# Design review of a minibinder against a barstar domain protein

The target is a barstar (barnase inhibitor) domain-containing protein from Pseudomonadota.

Target sequence: MEMKALINYFYMDGNNIKEKKDFYIKLDEFLGFNAYVEGSAQVPVLDVLWDVMTCGAGLNCVLYWQHSESSKKNLGIEYFNKIIDTLKEVENYQIKQCELYEQYKNDSPFKFYLE

Starting binder sequence: QKSPEELIKENAEKMEKAIKKLERIFEYYKGDYEAFKASKEAREVLKEVREYYFFIKRLIQRLLQ

Modelled complex:
Amino acid sequence: MEMKALINYFYMDGNNIKEKKDFYIKLDEFLGFNAYVEGSAQVPVLDVLWDVMTCGAGLNCVLYWQHSESSKKNLGIEYFNKIIDTLKEVENYQIKQCELYEQYKNDSPFKFYLE
Amino acid sequence: QKSPEELIKENAEKMEKAIKKLERIFEYYKGDYEAFKASKEAREVLKEVREYYFFIKRLIQRLLQ
């Protein structure tokens, strides 16, 4: 029987999420993907996040977003909710990936929690 | 069944071929990066490259656990 991949647990202190770039720097630290593009006038951050996570980034990861209400206040409710909606869609997408495709059979879908 | 090491090598070779295909698509657009980036052809191949890359990463993690 093939061995299930271990789950990596990440804790992000939402008190330290003061602006959009703070979120992506922290996310990139645990996903291991250099999504931030220095000097870009465009910050296609949610589109890039979607693109990479639907290609397998974040599989076998659980994110605990601690003090998320602080992040919400700092980022503004509209942008914060767009992030949450994107992450929820990734969860659903990766559940299906792990159910439907052999290459993902030993992986667990991304999961996140607001605290 | 193939070992994680064999799968890594196989997917690295596929990724290399996909990157060469991206180069050919970029040449078709004559270096117009915005047109290249927006094209369906480039987006589909880039998706393949990303899938190979993240699969290789997961295979490496399995070897280390």
């Amino acid at each position: 029987m093939e061995m299930k991949a271990l789950i990596n647990y990440f804790y992000m202190d939402g008190n330290n999420i003061k602006e959009k770039k703070d979120f992506y720097i922290k996310l990139d630290e645990f996903l291991g993907f250099n999504a931030y593009v220095e000097g870009s006038a465009q910050v296609p951050v949610l589109d890039v996040l979607w693109d990479v996570m639907t290609c397998g980034a974040g599989l076998n990861c659980v994110l605990y977003w601690q003090h998320s209400e602080s992040s919400k206040k700092n980022l503004g409710i509209e942008y914060f909710n767009k992030i949450i909606d994107t992450l929820k869609e990734v969860e659903n997408y990766q559940i299906k990936q792990c159910e439907l495709y052999e290459q993902y059979k030993n992986d667990s879908p991304f999961k996140f929690y607001l605290e | 069944q193939k070992s994680p090491e064999e799968l890594i090598k196989e997917n690295a070779e596929k990724m290399e071929k996909a990157i060469k295909k991206l180069e050919r698509i970029f040449e078709y657009y004559k270096g117009d990066y915005e047109a290249f980036k927006a094209s369906k052809e480039a987006r589909e191949v880039l998706k393949e490259v990303r899938e190979y890359y993240f699969f290789i990463k997961r295979l490496i993690q399995r070897l280390l656990q």

All structures and shifts in binding described here are computed predictions, unconfirmed by measurement.

1. The variant with alanine 12 to leucine, phenylalanine 55 to asparagine and lysine 57 to isoleucine is predicted to bind more weakly than the starting design, which remains the reference. In the binder's third helix, Phe55 originally rests against target Gln103, and Lys57 hydrogen-bonds to the backbone of target Leu31 and Gly32, which an isoleucine side chain cannot do. Ala12 has no lasting contact. The variant cannot be placed reliably, so the cause is uncertain.

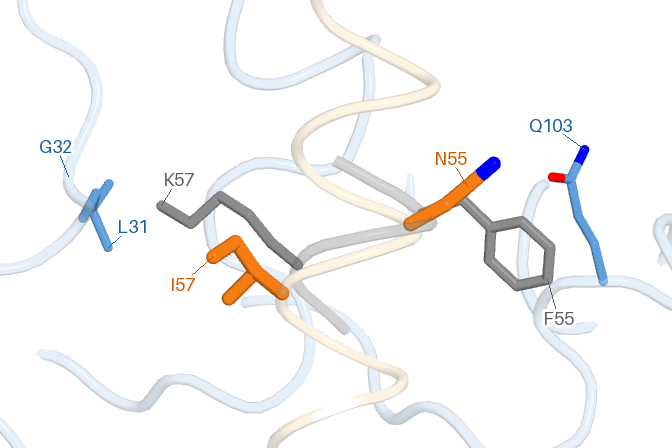
Lysine 57 to isoleucine and phenylalanine 55 to asparagine, with old side chains gray, new ones orange, and target Leu31, Gly32 and Gln103 blue. The close-ups each come from a single predicted structure, whose polar contacts are dashed; the description keeps to bonds found in a majority of the models.

2. The binder bearing phenylalanine 54 to tyrosine and arginine 58 to methionine is predicted to fall far below the reference. Phe54 normally sits on a largely nonpolar patch formed by target Phe33, Val52, Cys55, Gly56 and Ala57, while Arg58 makes a salt bridge with target Asp107. No dependable pose emerges, but burying a hydroxyl and removing the charge could each be costly.

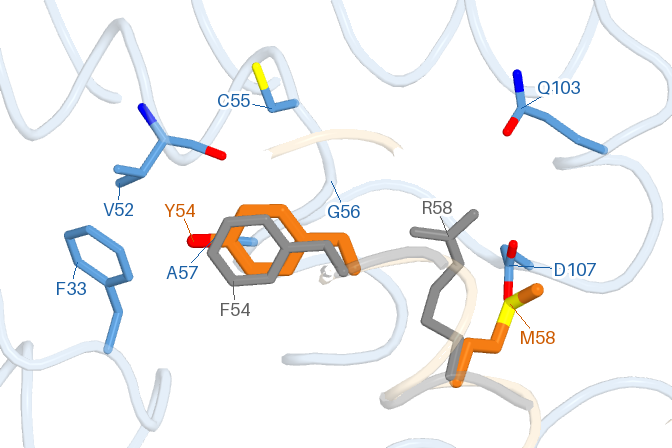
Phenylalanine 54 to tyrosine and arginine 58 to methionine, overlaid on the earlier pose near target Phe33, Val52 and Asp107.

3. Predicted affinity after lysine 57 to valine and glutamine 65 to tryptophan drops sharply from the reference. The binder's terminal Gln65 had hydrogen-bonded to the backbone of target Lys4 and Leu6. Both changes thus replace side chains that hold the target's backbone, a plausible cause, although the variant's placement is unresolved.

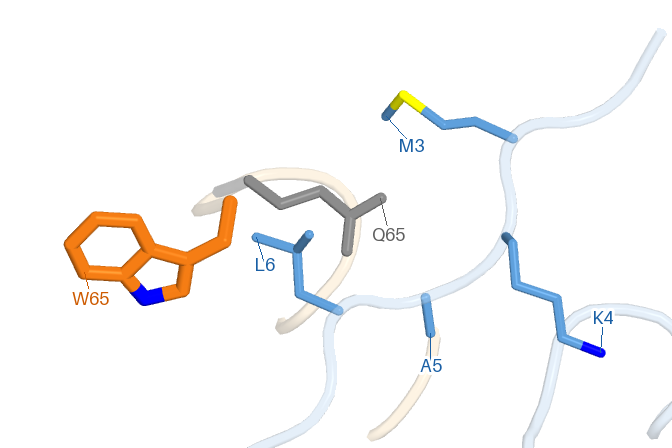
Glutamine 65 to tryptophan, overlaid on the earlier pose beside target Met3, Lys4, Ala5 and Leu6.

4. With lysine 47 to arginine and glutamate 51 to arginine, the binder is expected to hold the target more tightly. Lys47, in the third helix, only grazed the target, whereas Arg47 forms a salt bridge with target Asp51, hydrogen-bonds to Thr54 and touches Cys55. Binder position 51 meets target Cys55 before and after, and Lys57 loses its bond to target Leu31. The new polar contacts probably help, though neither change is tested alone. This variant becomes the reference.

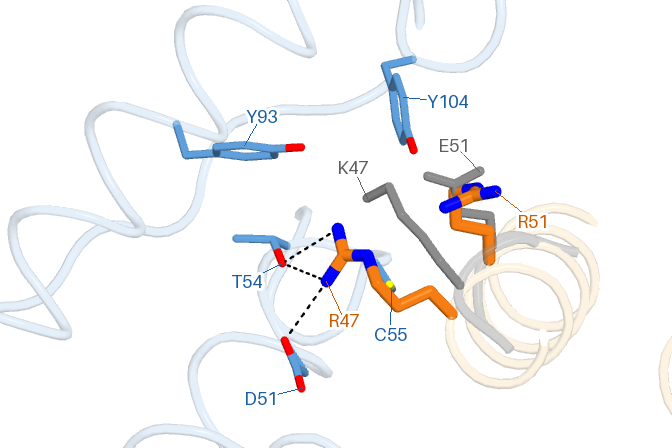
Lysine 47 to arginine and glutamate 51 to arginine, near target Asp51, Thr54 and Cys55.

5. The variant with lysine 2 to glutamine and phenylalanine 54 to glutamine is modelled as a far weaker binder than the reference. Lys2 has no stable target contact, so suspicion falls on putting a polar amide against the nonpolar patch under Phe54. There is no trustworthy pose to confirm this.

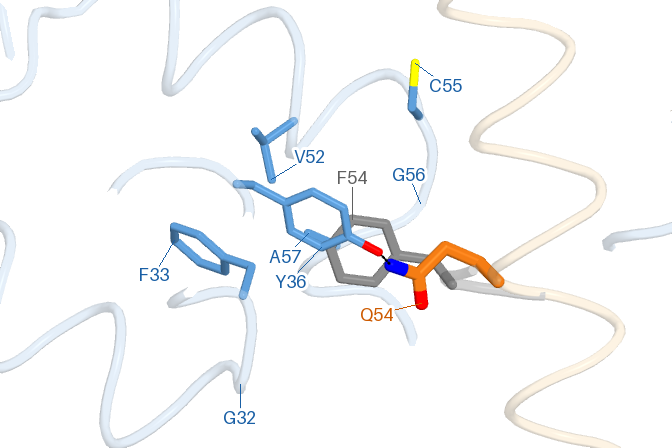
Phenylalanine 54 to glutamine, with target Phe33, Val52, Cys55 and Ala57.

6. The binder bearing tyrosine 33 to phenylalanine is predicted to perform like the reference. Neither ring at this second-helix position engages the target consistently, so the hydroxyl appears dispensable. The change is not kept.

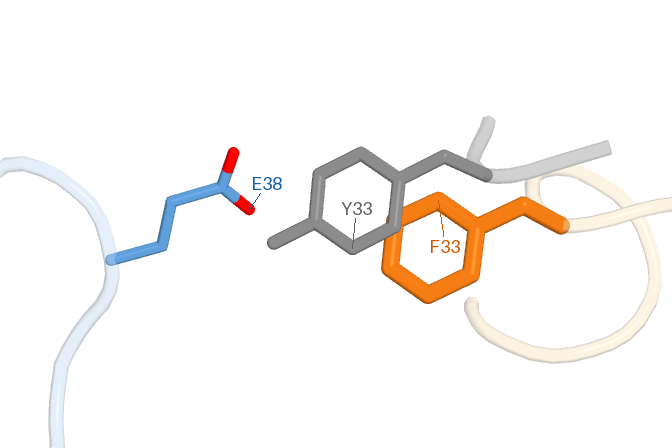
Tyrosine 33 to phenylalanine, with target Glu38.

7. Computed affinity rises over the reference following arginine 50 to leucine. Arg50, in the third helix, paired with target Asp51 in the starting design, but in the reference it only leans on target Val52 and Cys55. Leucine keeps those contacts and adds target Phe33, suggesting that a compact hydrophobic side chain suits this surface better than a charged one. Binder Gln65 loses contact with target Met3. Leu50 joins the reference.

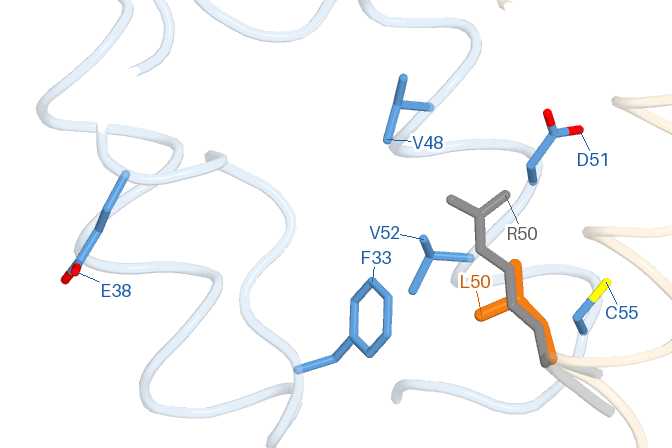
Arginine 50 to leucine, among target Phe33, Asp51, Val52 and Cys55.

8. With glutamate 34 to tyrosine and phenylalanine 54 to isoleucine, predicted binding is much looser than the reference's. Binder position 34 makes no steady contact either way. Ile54 still reaches the nonpolar patch, exchanging target Ala57 for Cys55. Contacts appear elsewhere, including a bond from Arg47 to target Tyr93, but Phe55 leaves target Gln103 and Arg58 leaves target Tyr104. A branched side chain may seat the helix differently from a flat ring.

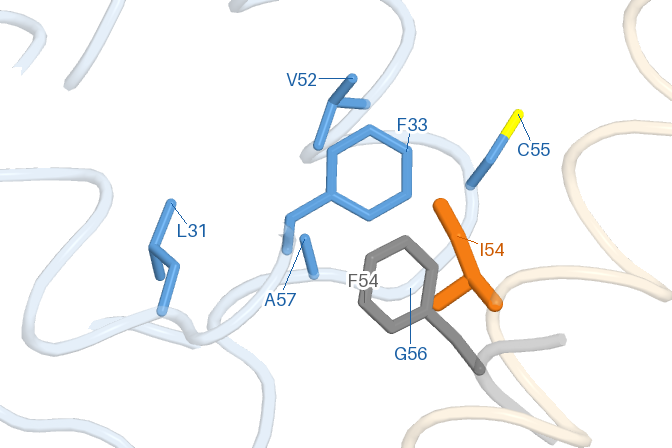
Phenylalanine 54 to isoleucine, with target Phe33, Val52, Cys55 and Ala57.

9. The serine 39 to alanine variant is predicted to be far weaker than the reference. Neither residue in this binder loop has a lasting target contact, and the only loss is between Leu50 and target Phe33, which hardly explains so large a drop. The serine hydroxyl may stabilize the turn into the third helix.

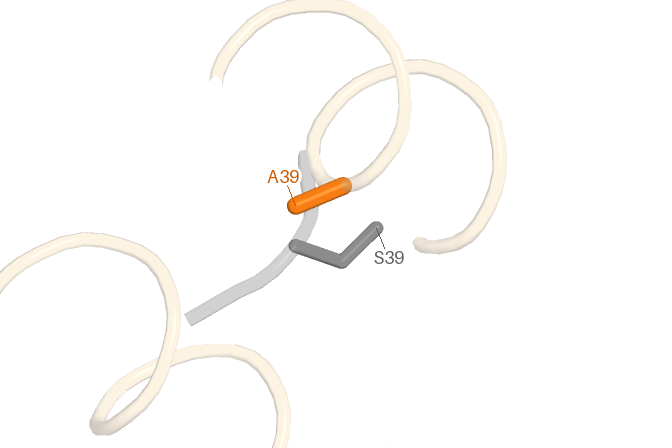
Serine 39 to alanine, with no target residue near enough to show.

10. The binder bearing leucine 50 to tyrosine, arginine 51 to lysine and arginine 58 to proline is expected to underperform the reference badly. Its position on the target is uncertain. Proline cannot replace Arg58's salt bridge to target Asp107 and tends to break helices, while tyrosine may crowd the site Leu50 fills. Their effects cannot be separated.

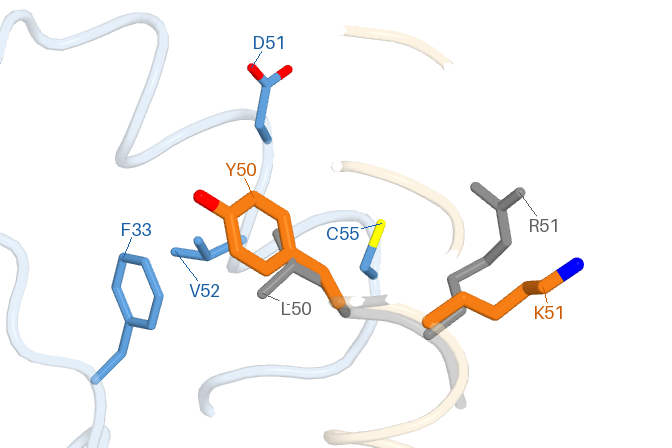
Leucine 50 to tyrosine and arginine 51 to lysine, near target Phe33, Asp51, Val52 and Cys55.

11. Modelled affinity falls below the reference after arginine 62 to valine and glutamine 65 to leucine. Arg62 only brushed target Met3 and Asn106, and valine finds no regular partner. Leu65 still touches target Leu6 but gives up the hydrogen bond to the backbone of target Lys4, which seems the likelier cost.

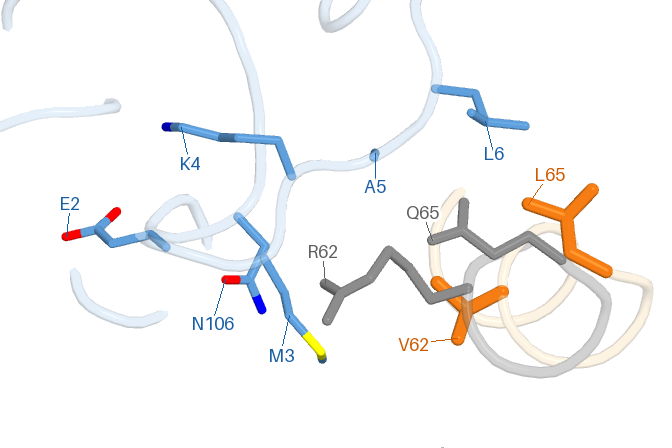
Arginine 62 to valine and glutamine 65 to leucine, beside target Met3, Lys4, Leu6 and Asn106.

12. With glutamine 1 to asparagine, leucine 50 to aspartate and arginine 58 to leucine, the binder is predicted to attach far more loosely than the reference. It adopts a different pose, in which its previously free first residue meets target Tyr93, Gln97 and their neighbours. Asp50 loses leucine's hydrophobic contacts, and Leu58 touches target Ala57 instead of Leu59, Tyr104 and Asp107. The new contacts apparently cannot make up for those lost along the third helix.

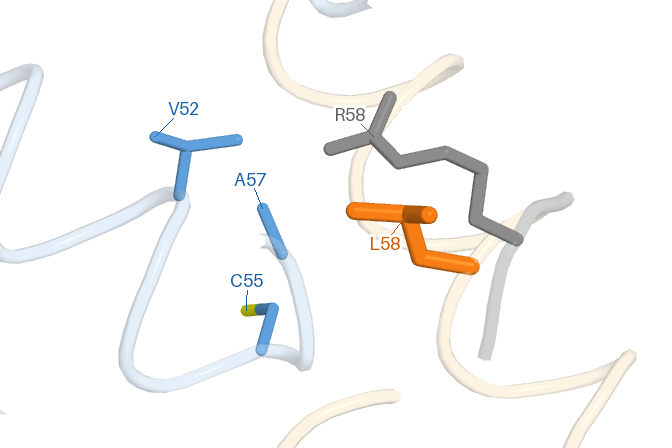
Arginine 58 to leucine, with the old binder overlaid on the new pose near target Val52, Cys55 and Ala57.

13. The variant with lysine 37 to serine and arginine 62 to phenylalanine is about level with the reference in predicted binding. Binder position 37 stays unengaged, and Phe62 settles against target Met3 without evident benefit. Arg62 therefore looks replaceable, which points tentatively to Gln65 as the loss in round 11. Neither change is kept.

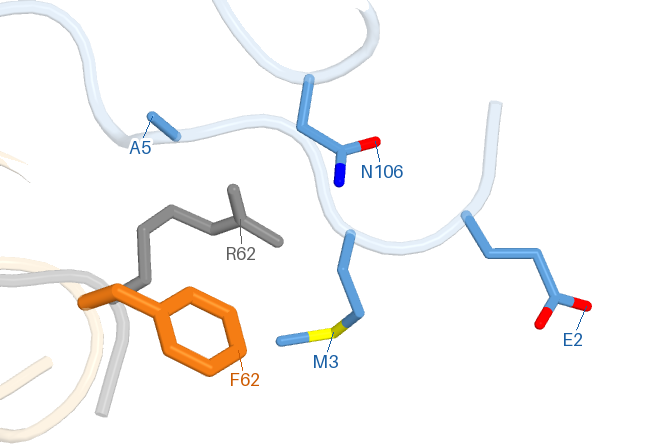
Arginine 62 to phenylalanine, near target Met3, Ala5 and Asn106.

14. The binder bearing arginine 51 to proline is computed to trail the reference by a wide margin. Pro51 still touches target Cys55, and Gln65 even regains target Met3, so the contacts do not explain the result. Proline lacks the backbone amide hydrogen that a helix relies on and probably destabilizes the third helix.

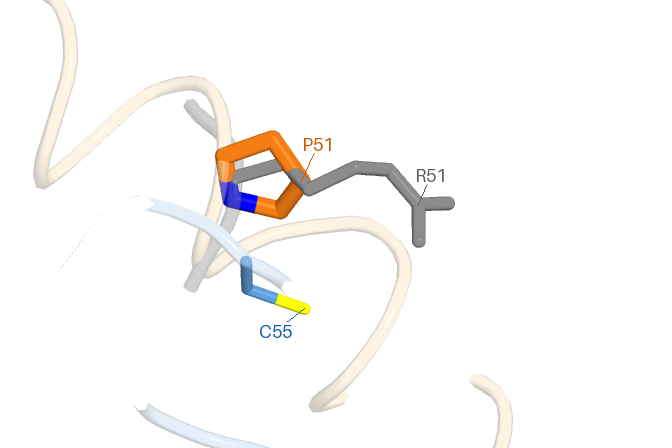
Arginine 51 to proline, beside target Cys55.

15. Predicted affinity following phenylalanine 54 to leucine and arginine 62 to histidine is far below the reference, and no reliable pose is found. Since binder position 62 tolerates a replacement in round 13, the missing ring is the likelier cause. Hydrophobicity alone may not satisfy the patch around target Val52 and Ala57.

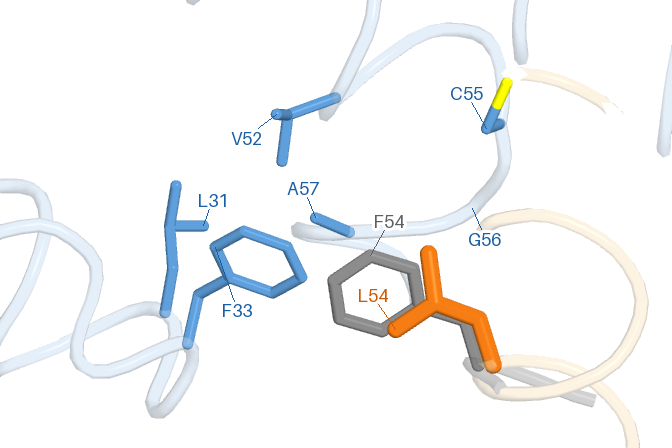
Phenylalanine 54 to leucine, with target Phe33, Val52, Gly56 and Ala57.

16. With tyrosine 33 to phenylalanine, glutamate 34 to alanine and lysine 37 to tyrosine, the binder is predicted to grip more tightly than the reference. Its second helix now joins the interface: binder Phe33 meets target Val43, and Ala34 meets target Gln42. Tyr37 lies against target Pro44, Asp47 and Val48, hydrogen-bonding to the Asp47 backbone and to Asp51, a site that suits a ring with a polar tip. Binder Arg43 and Leu50 also reach target Asp51, while Leu50 and Phe54 leave target Phe33 and Lys57 releases target Gly32. The change at position 33 is neutral alone in round 6, so the gain probably needs one or both of the others. All three enter the reference.

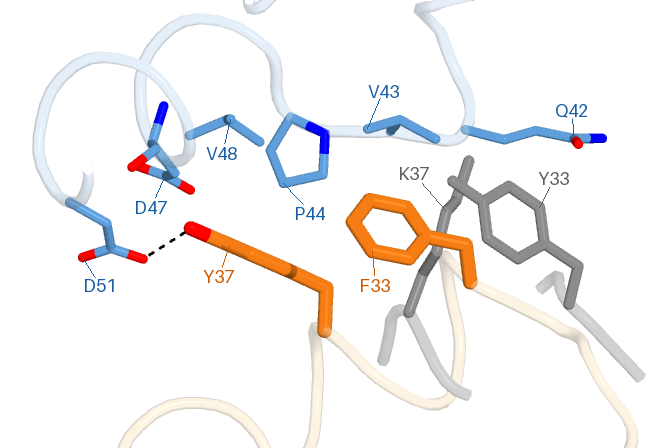
Lysine 37 to tyrosine and tyrosine 33 to phenylalanine, with target Val43, Pro44, Asp47, Val48 and Asp51.

17. The variant with lysine 2 to leucine, lysine 21 to arginine and phenylalanine 55 to arginine is expected to bind about as well as the reference. Binder positions 2 and 21 stay out of the interface. Arg55 only skims target Gln103, where phenylalanine had rested, suggesting that this packing contributes little. The reference stands.

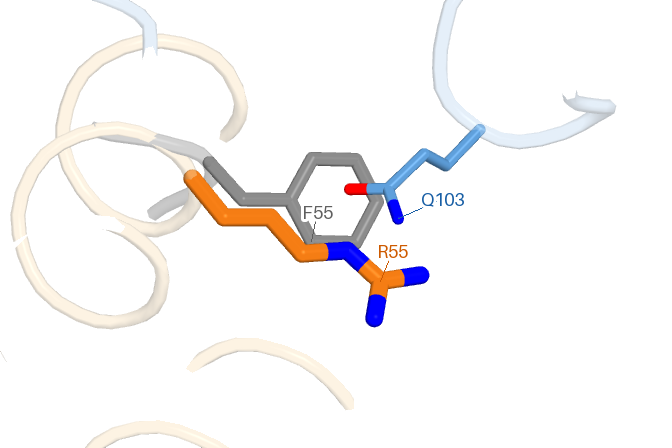
Phenylalanine 55 to arginine, beside target Gln103.

18. The binder bearing leucine 7 to glutamine, leucine 22 to alanine and phenylalanine 55 to arginine is predicted to match the reference. The first-helix positions 7 and 22 have no steady target contact before or after. Here Arg55 hydrogen-bonds to target Gln103 and Leu50 regains target Phe33, with no net advantage, so the changes are not kept.

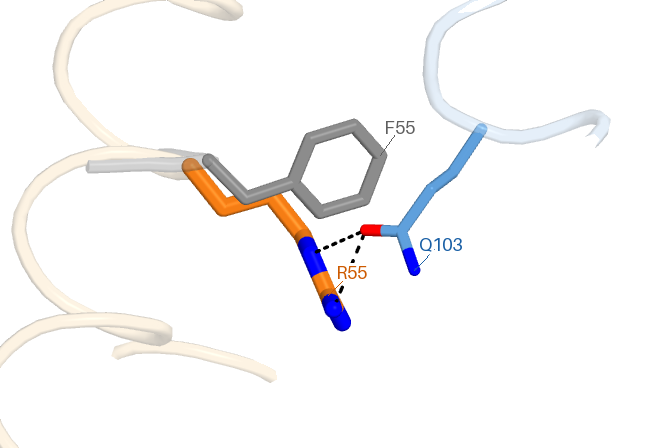
Phenylalanine 55 to arginine in this variant, with target Gln103.

The best design comes from round 16 and is predicted to bind far better than the start, with a confidently modelled interface. It carries Phe33, Ala34, Tyr37, Arg47, Leu50 and Arg51 as its changed residues.

Final binder sequence: QKSPEELIKENAEKMEKAIKKLERIFEYYKGDFAAFYASKEAREVLREVLRYYFFIKRLIQRLLQ

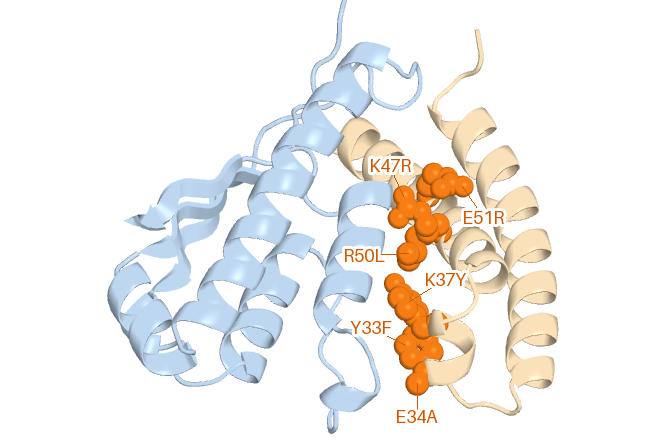
The final complex, with the target pale blue, the binder pale orange and side chains that differ from the start as orange spheres.

The predictions favor an intact third helix that presents Leu50 and Phe54 to the nonpolar surface around target Val52 and Cys55, with Arg51 alongside. Around that centre they favor arginines facing the target's acids: Arg43 and Arg47 at Asp51, and Arg58 at Asp107. Binder positions 57 and 65 appear to need side chains that hydrogen-bond to the target's backbone. On the second helix, aromatic Phe33, small Ala34 and Tyr37 together extend the interface across target Gln42 to Asp51. Binder positions 55 and 62 allow some variation.

The predictions disfavor proline in the third helix, alanine in place of Ser39 and charged residues at position 50. Every variant that replaces Phe54 or Arg58 is also predicted to be far weaker, so both are best retained, although neither is changed alone.